# Redesigning a minibinder for the UPF0102 protein HUU48_11065

The target is the Bacteroidota UPF0102 protein HUU48_11065: MAKHNTLGLRGEILAQRFLMGKGYNILATNWRLQKFELDIVAEYMNELVVVEVKTRSTRHFGDAQLMVSEKKQQHLVNGAQAYIEAYQIELPCRFDIISIYPNENNRVEHFENAFGPQW

The starting minibinder: RISFAEELRMAIEIYSDPDERQVEALDIAERYLEESEEPEEEEEEDISEFLNILANAFGEVRLARRRARQ

Predicted complex (target, then binder):
Amino acid sequence: MAKHNTLGLRGEILAQRFLMGKGYNILATNWRLQKFELDIVAEYMNELVVVEVKTRSTRHFGDAQLMVSEKKQQHLVNGAQAYIEAYQIELPCRFDIISIYPNENNRVEHFENAFGPQW
Amino acid sequence: RISFAEELRMAIEIYSDPDERQVEALDIAERYLEESEEPEEEEEEDISEFLNILANAFGEVRLARRRARQ
Repeated sequence: MAKHNTLGLRGEILAQRFLMGKGYNILATNWRLQKFELDIVAEYMNELVVVEVKTRSTRHFGDAQLMVSEKKQQHLVNGAQAYIEAYQIELPCRFDIISIYPNENNRVEHFENAFGPQW
Repeated sequence: RISFAEELRMAIEIYSDPDERQVEALDIAERYLEESEEPEEEEEEDISEFLNILANAFGEVRLARRRARQ
């Protein structure tokens, strides 16, 4: 089973529904500009929240920033900057991770401020 | 059975607020997946693309409204 295609739609729905249930306002999903890609861009409590969605088989019990490599973190920071410039965002930015556990009935876990500088 | 796109279009005509439209779009998509036992890969890709386009369009409306309030 191709993880991207199967969990892609279900993962997109689960992550968005989870965030909206917590009061987040979704601004973009699968946002692409040039070589930049962002899974979810949202607004919450006057912050821009860039969310990376990951599928996992087991829970992460450590520092959440270790779930995303330093190289990937920089790519996401650069992508967020591109989004901020494209839409003239005047909100501080934070980076979250959502993990989806298909082997646990698609349970969703949310790691707020998982990595990256805030603007 | 009405297609996902037709059902979504009919439902969101009731709402003028992009926040409410986004919630309704996801509710419709989730119900569609729950009612489908094994949706085709092409159908899932089409639904995903449609949801992404709508989310981005609703997001632009939210950003425009935010700027207008300032």

All structures and binding effects here are computed estimates that would take experiments to confirm.

## 1. E41->N/N52->K

Under E41->N/N52->K, predicted affinity falls steeply. In the starting binder, both positions lie in helix 3, with E41 hydrogen-bonding to target N5, and N52 nestling against target T29 and N30 and bonding to T29. A long, positive lysine may suit that spot poorly, but the variant has no reliable pose to check. The starting design remains the running best.

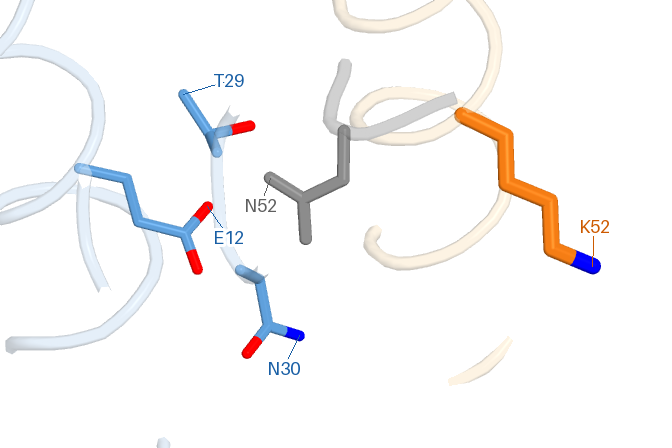
N52->K, overlaid on the earlier pose near target E12, T29 and N30, with the old side chain gray, the new one orange and target residues blue. Here and below, any dashes link polar atoms that lie close in one sampled model; only those that persist from model to model count as bonds in the text.

## 2. L26->Q/E60->I

With L26->Q/E60->I, the binder is expected to bind far less readily. Its L26, in helix 2, lies against target Q16 and R17, while E60, in helix 3, hydrogen-bonds to target Y87. Glutamine makes the first contact polar, and isoleucine cannot form the second. Either could explain why no convincing complex emerges, and both are dropped.

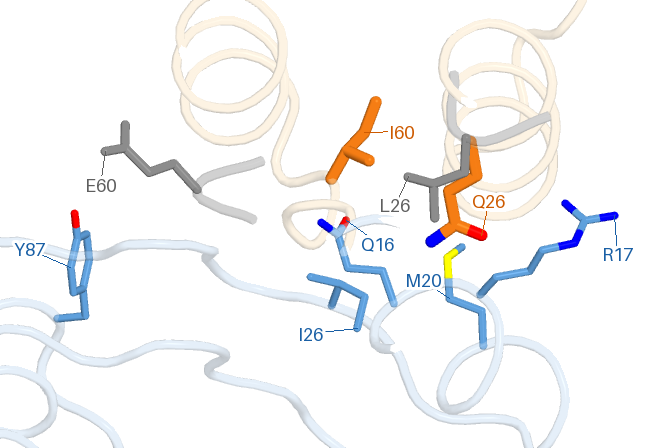
L26->Q/E60->I, overlaid on the earlier pose near target Q16, R17, M20 and Y87.

## 3. N56->D/L63->W

N56->D/L63->W probably leaves the binder holding on much less tightly. Binder N56 bonds to the backbone of target T29, and L63 sits against target L27, Y87 and I89. Aspartate adds a charge and tryptophan a rigid bulk that may not fit, though the modelled pose is too uncertain to tell. Neither is kept.

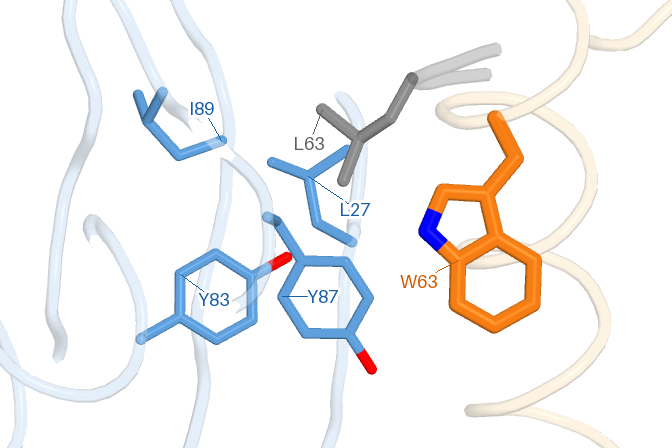
L63->W, overlaid on the earlier pose among target L27, Y83, Y87 and I89.

## 4. E44->L/N52->D

Under E44->L/N52->D, computed affinity rises sharply. Binder E44 had placed an acid against the target's greasy L9, whereas leucine settles against target N5 and T6. D52 keeps the hydrogen bond to target T29 and adds one to N30.

Nonpolar packing and a compact hydrogen-bond acceptor could both contribute, apparently outweighing lost bonds to target Q16 and E12. This design becomes the running best.

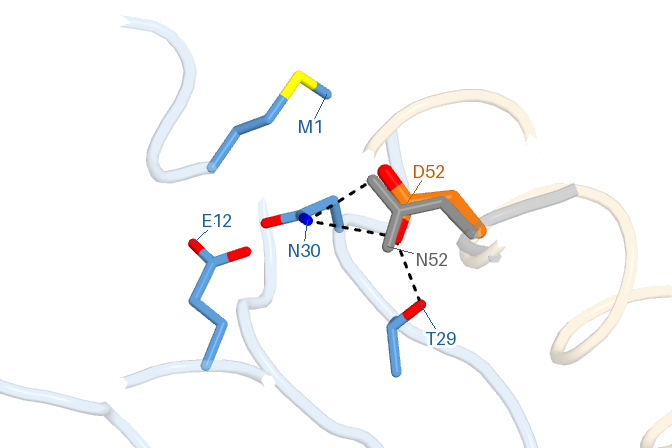
N52->D beside target E12, T29 and N30.

## 5. D19->R/F58->N

Carrying D19->R/F58->N, the binder is predicted to bind more readily. In helix 2, D19 only grazed target M20. Arginine lies along that methionine and hydrogen-bonds to target N25 and the backbone of M20 and Y24, a good use of its reach and donor-rich tip.

Binder position 58 has no lasting contact either way, and R62 trades a backbone bond for a salt bridge to target E43. Arginine offers the more visible explanation, though it is not tested alone. Both replacements join the running best.

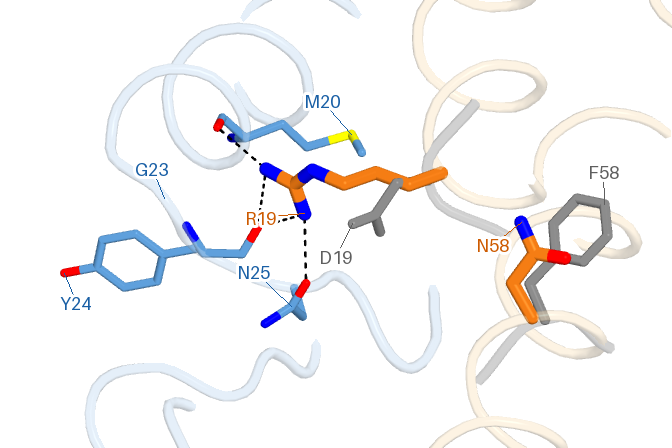
D19->R/F58->N, with target M20, G23, Y24 and N25.

## 6. L44->A/E60->A

In the model, L44->A/E60->A loosens binding. Binder A44 gives up leucine's contacts with target N5 and T6 and merely brushes L9, while A60 cannot reach target Y87. The loss suggests that at least one of the trimmed side chains is useful, and both are restored.

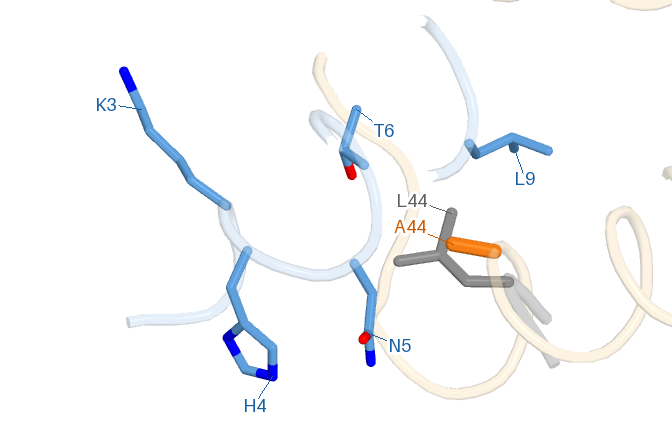
L44->A beside target H4, N5, T6 and L9.

## 7. L51->E/R67->K

Under L51->E/R67->K, expected affinity drops a long way. Binder L51, in helix 3, rests on target I13, but glutamate leaves that contact. R67 had only skimmed target Y87 and Q88, and lysine finds no stable partner. The pose shifts, pulling binder L44 off target N5 and T6. Putting a charge at a hydrophobic contact is the likelier cause. The running best stands.

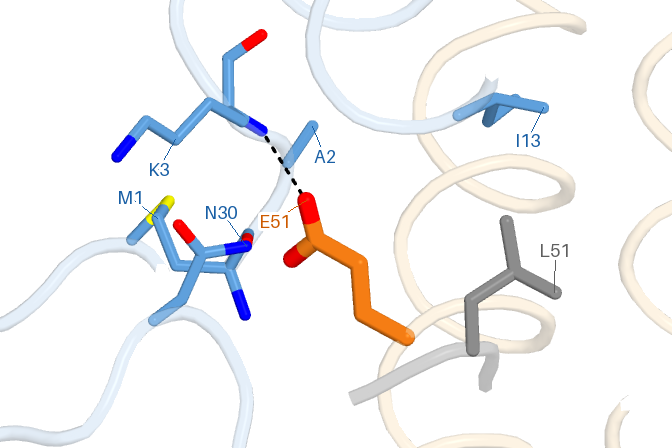
L51->E, with target residues including I13 and N30.

## 8. E30->L/G59->I

With E30->L/G59->I, predicted binding is about as before. Binder position 30 exchanges a salt bridge to target R10 for packing across R10, I13 and L14, and I59 reaches target Y87. Meanwhile, binder R62 loses its packing with target N25, and L63 with L27. Gains and losses may cancel, and the pair is not adopted.

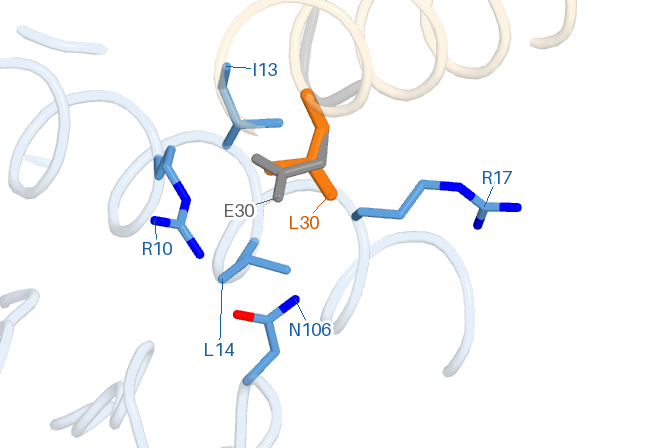
E30->L among target R10, I13, L14 and R17.

## 9. N56->Q/L63->R

N56->Q/L63->R likely leaves the binder gripping more tightly. Binder position 56 is marginal before and after. R63 gives up leucine's contacts with target L27 and I89, but stays against Y87 and hydrogen-bonds to Y83. Unlike the tryptophan tried earlier, arginine is flexible and has a strongly polar tip, which may suit these tyrosines.

Binder A55 also gains contact with target A28, and N58 bonds to the backbone of target I26. This is the new running best.

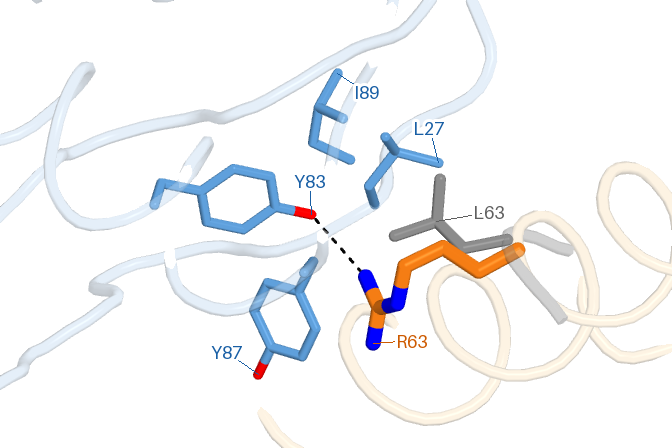
L63->R among target L27, Y83, Y87 and I89.

## 10. L33->W/E38->L

Under L33->W/E38->L, modelled affinity declines. In helix 2, binder W33 retains leucine's contacts with target L9 and R10 and extends to T6. In the following loop, L38 loses glutamate's hydrogen bond to T6. Binder I47 also comes off target L9, and L44 off N5, so the larger ring may be disturbing its neighbors. Both replacements are discarded.

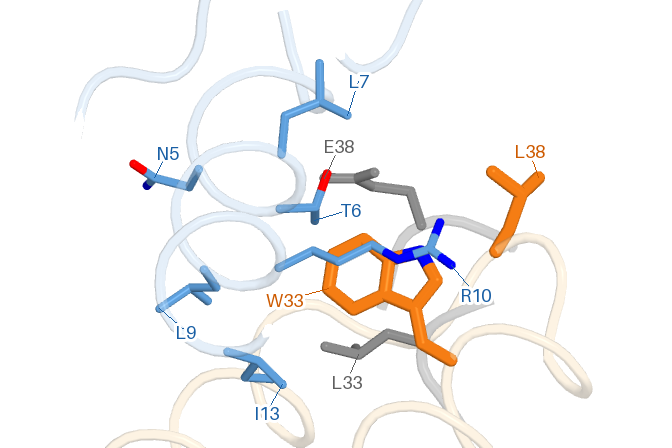
L33->W/E38->L near target T6, L9 and R10.

## 11. D27->E/S36->N

Given D27->E/S36->N, the binder should bind much as it did, by the prediction. Its D27 forms a salt bridge with target R17, while the longer glutamate simply leans on that arginine. Loop position 36 makes no consistent contact in either form. The bridge appears dispensable, but the running best is unchanged.

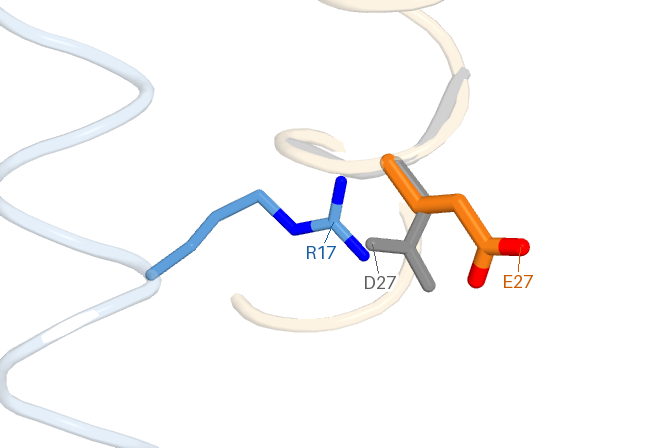
D27->E beside target R17.

## 12. E38->D/E45->R

E38->D/E45->R probably leaves binding about equally tight. The binder's shorter D38 no longer hydrogen-bonds to target T6, while R45 rests against target H4, which glutamate hardly reached. Either these effects offset each other or neither matters much. The pair is set aside.

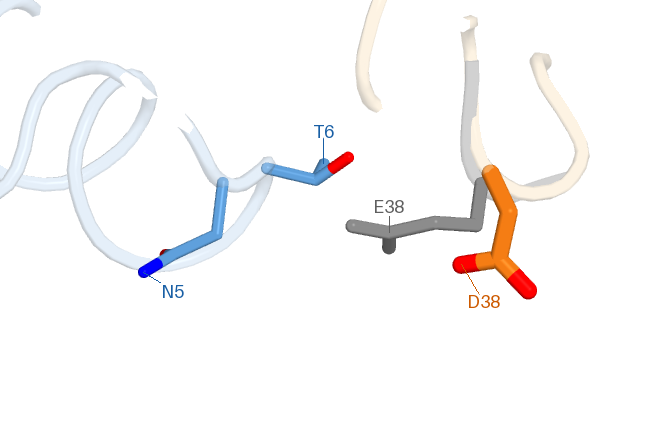
E38->D near target N5 and T6.

## 13. L44->H/R66->T

Under L44->H/R66->T, computed affinity sinks markedly. Binder L44 by now covers target H4, N5, T6 and L9. Histidine keeps all but H4 and bonds to the backbone of N5 and T6.

Late in helix 3, threonine loses R66's salt bridge to target E43 and its contact with L91. Binder D52 also ends up near the like-charged target E12. Losing the long arginine is a plausible cause, although the polar histidine may share the blame. Neither goes forward.

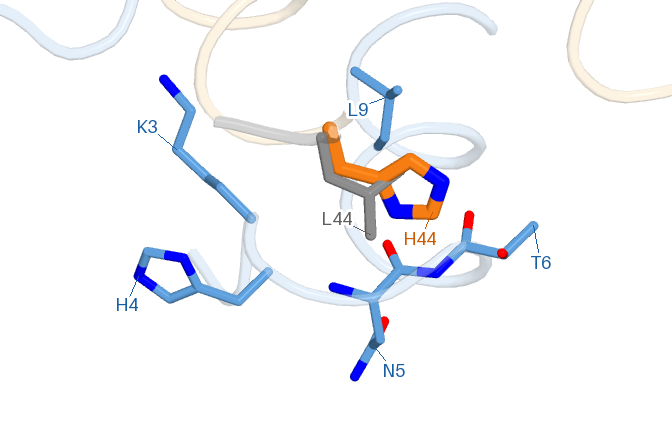
L44->H against target H4, N5, T6 and L9.

## 14. E41->H/L44->I

With E41->H/L44->I, the binder is expected to bind about as readily as before. Its position 41 only brushes the target's N-terminus with either residue. I44 loses target H4 but still covers N5, T6 and L9, suggesting that a similarly sized aliphatic side chain can stand in for leucine. The running best stays.

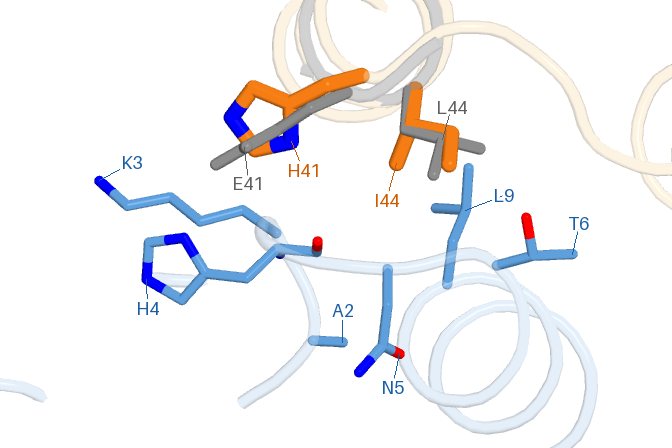
E41->H/L44->I near target K3, H4, N5, T6 and L9.

## 15. E34->W/Q70->N

E34->W/Q70->N is predicted to weaken the binder's hold. Its E34 lies at the fringe of target R10 and N106, its terminal Q70 at the fringe of E90, and neither replacement engages the target. Elsewhere, binder R19 loses its hold on target M20 and Y24. The local contacts do not explain that distant change, and the design is dropped.

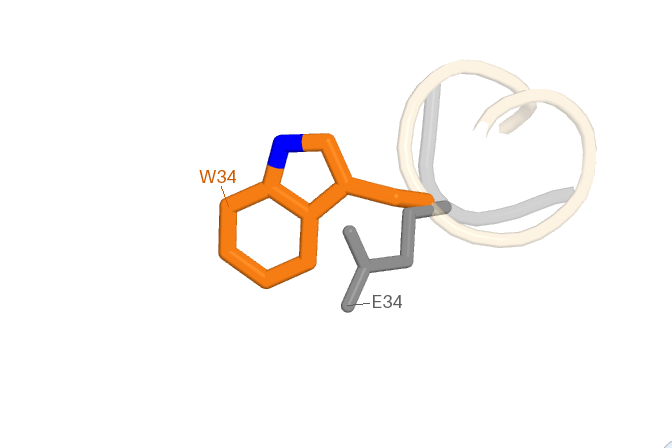
E34->W, with the old binder overlaid on the new pose and no target residue near enough to draw.

## 16. E38->W/L44->F

Under E38->W/L44->F, predicted affinity falls heavily. Binder W38 loses the bond to target T6, and F44 contacts target N5, T6 and L9 but not H4. Earlier designs gave up these same contacts at little cost, so contacts alone do not account for the drop. Aromatic bulk may be awkward at either position, and neither replacement is retained.

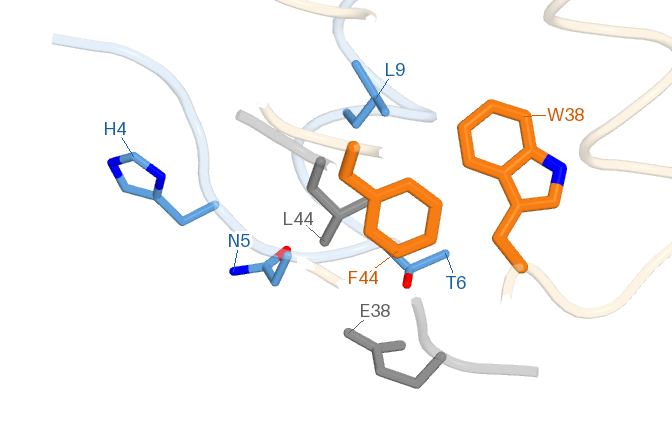
E38->W/L44->F near target H4, N5, T6 and L9.

## 17. L26->I/A29->K

With L26->I/A29->K, modelled binding is far weaker. Binder L26 spans target I13, Q16 and R17, and A29 sits just beside I13. Isoleucine branches closer to the backbone, while lysine brings length and positive charge to a helix already carrying target R10 and R17. With no dependable pose, both explanations remain guesses, and the pair is rejected.

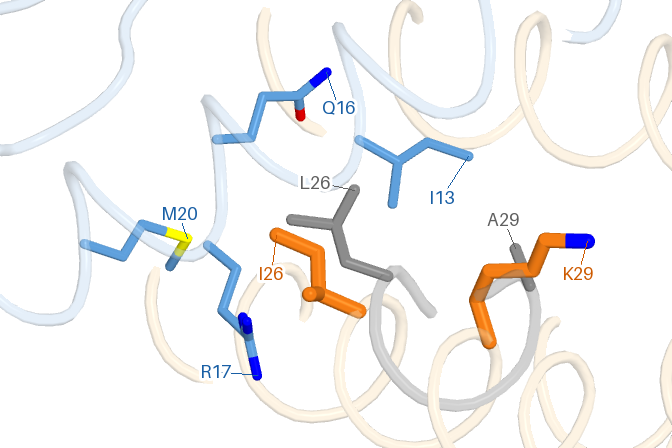
L26->I/A29->K, overlaid on the earlier pose near target I13, Q16, R17 and M20.

## What this target wants from a binder

The best design overall is design 9: RISFAEELRMAIEIYSDPRERQVEALDIAERYLEESEEPEEEELEDISEFLDILAQANGEVRRARRRARQ

It carries D19->R/E44->L/N52->D/N56->Q/F58->N/L63->R and is predicted to bind far better than the start, with a confidently modelled interface.

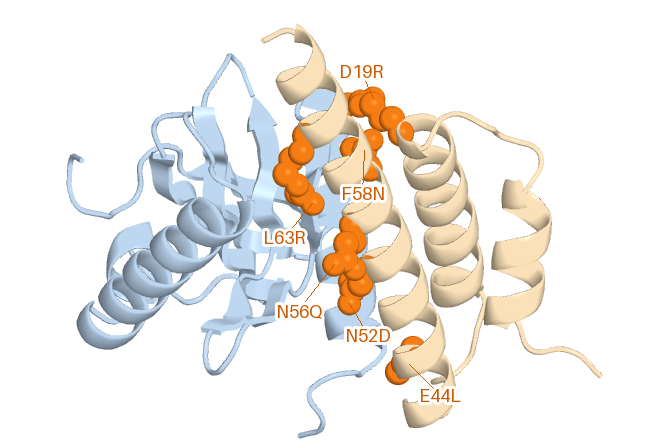
The final complex, with the target pale blue, the binder pale orange and side chains that differ from the start as orange spheres.

Because replacements came in pairs, the lessons for single positions are inferences. Along the target's first helix, the predictions favor medium-sized aliphatic side chains: binder L26 and L51 at target I13, L33 and I47 at L9, and leucine or isoleucine at binder position 44, over N5, T6 and L9.

Around that core, they favor well-placed polar groups. A short acid at binder position 52 meets target T29 and N30. Long arginines serve at binder position 19 for target M20, Y24 and N25, at 63 for Y83 and Y87, and at 62 and 66 for E43. Keeping binder E60 also looks prudent.

The predictions argue against large aromatics at binder positions 33, 38, 44 and 63, charge at 51, lysine at 29 or 52, altering L26, and cutting L44 or R66 short. Extra contacts alone do not ensure better predicted binding, so each new side chain is best judged by what it displaces as well as what it touches.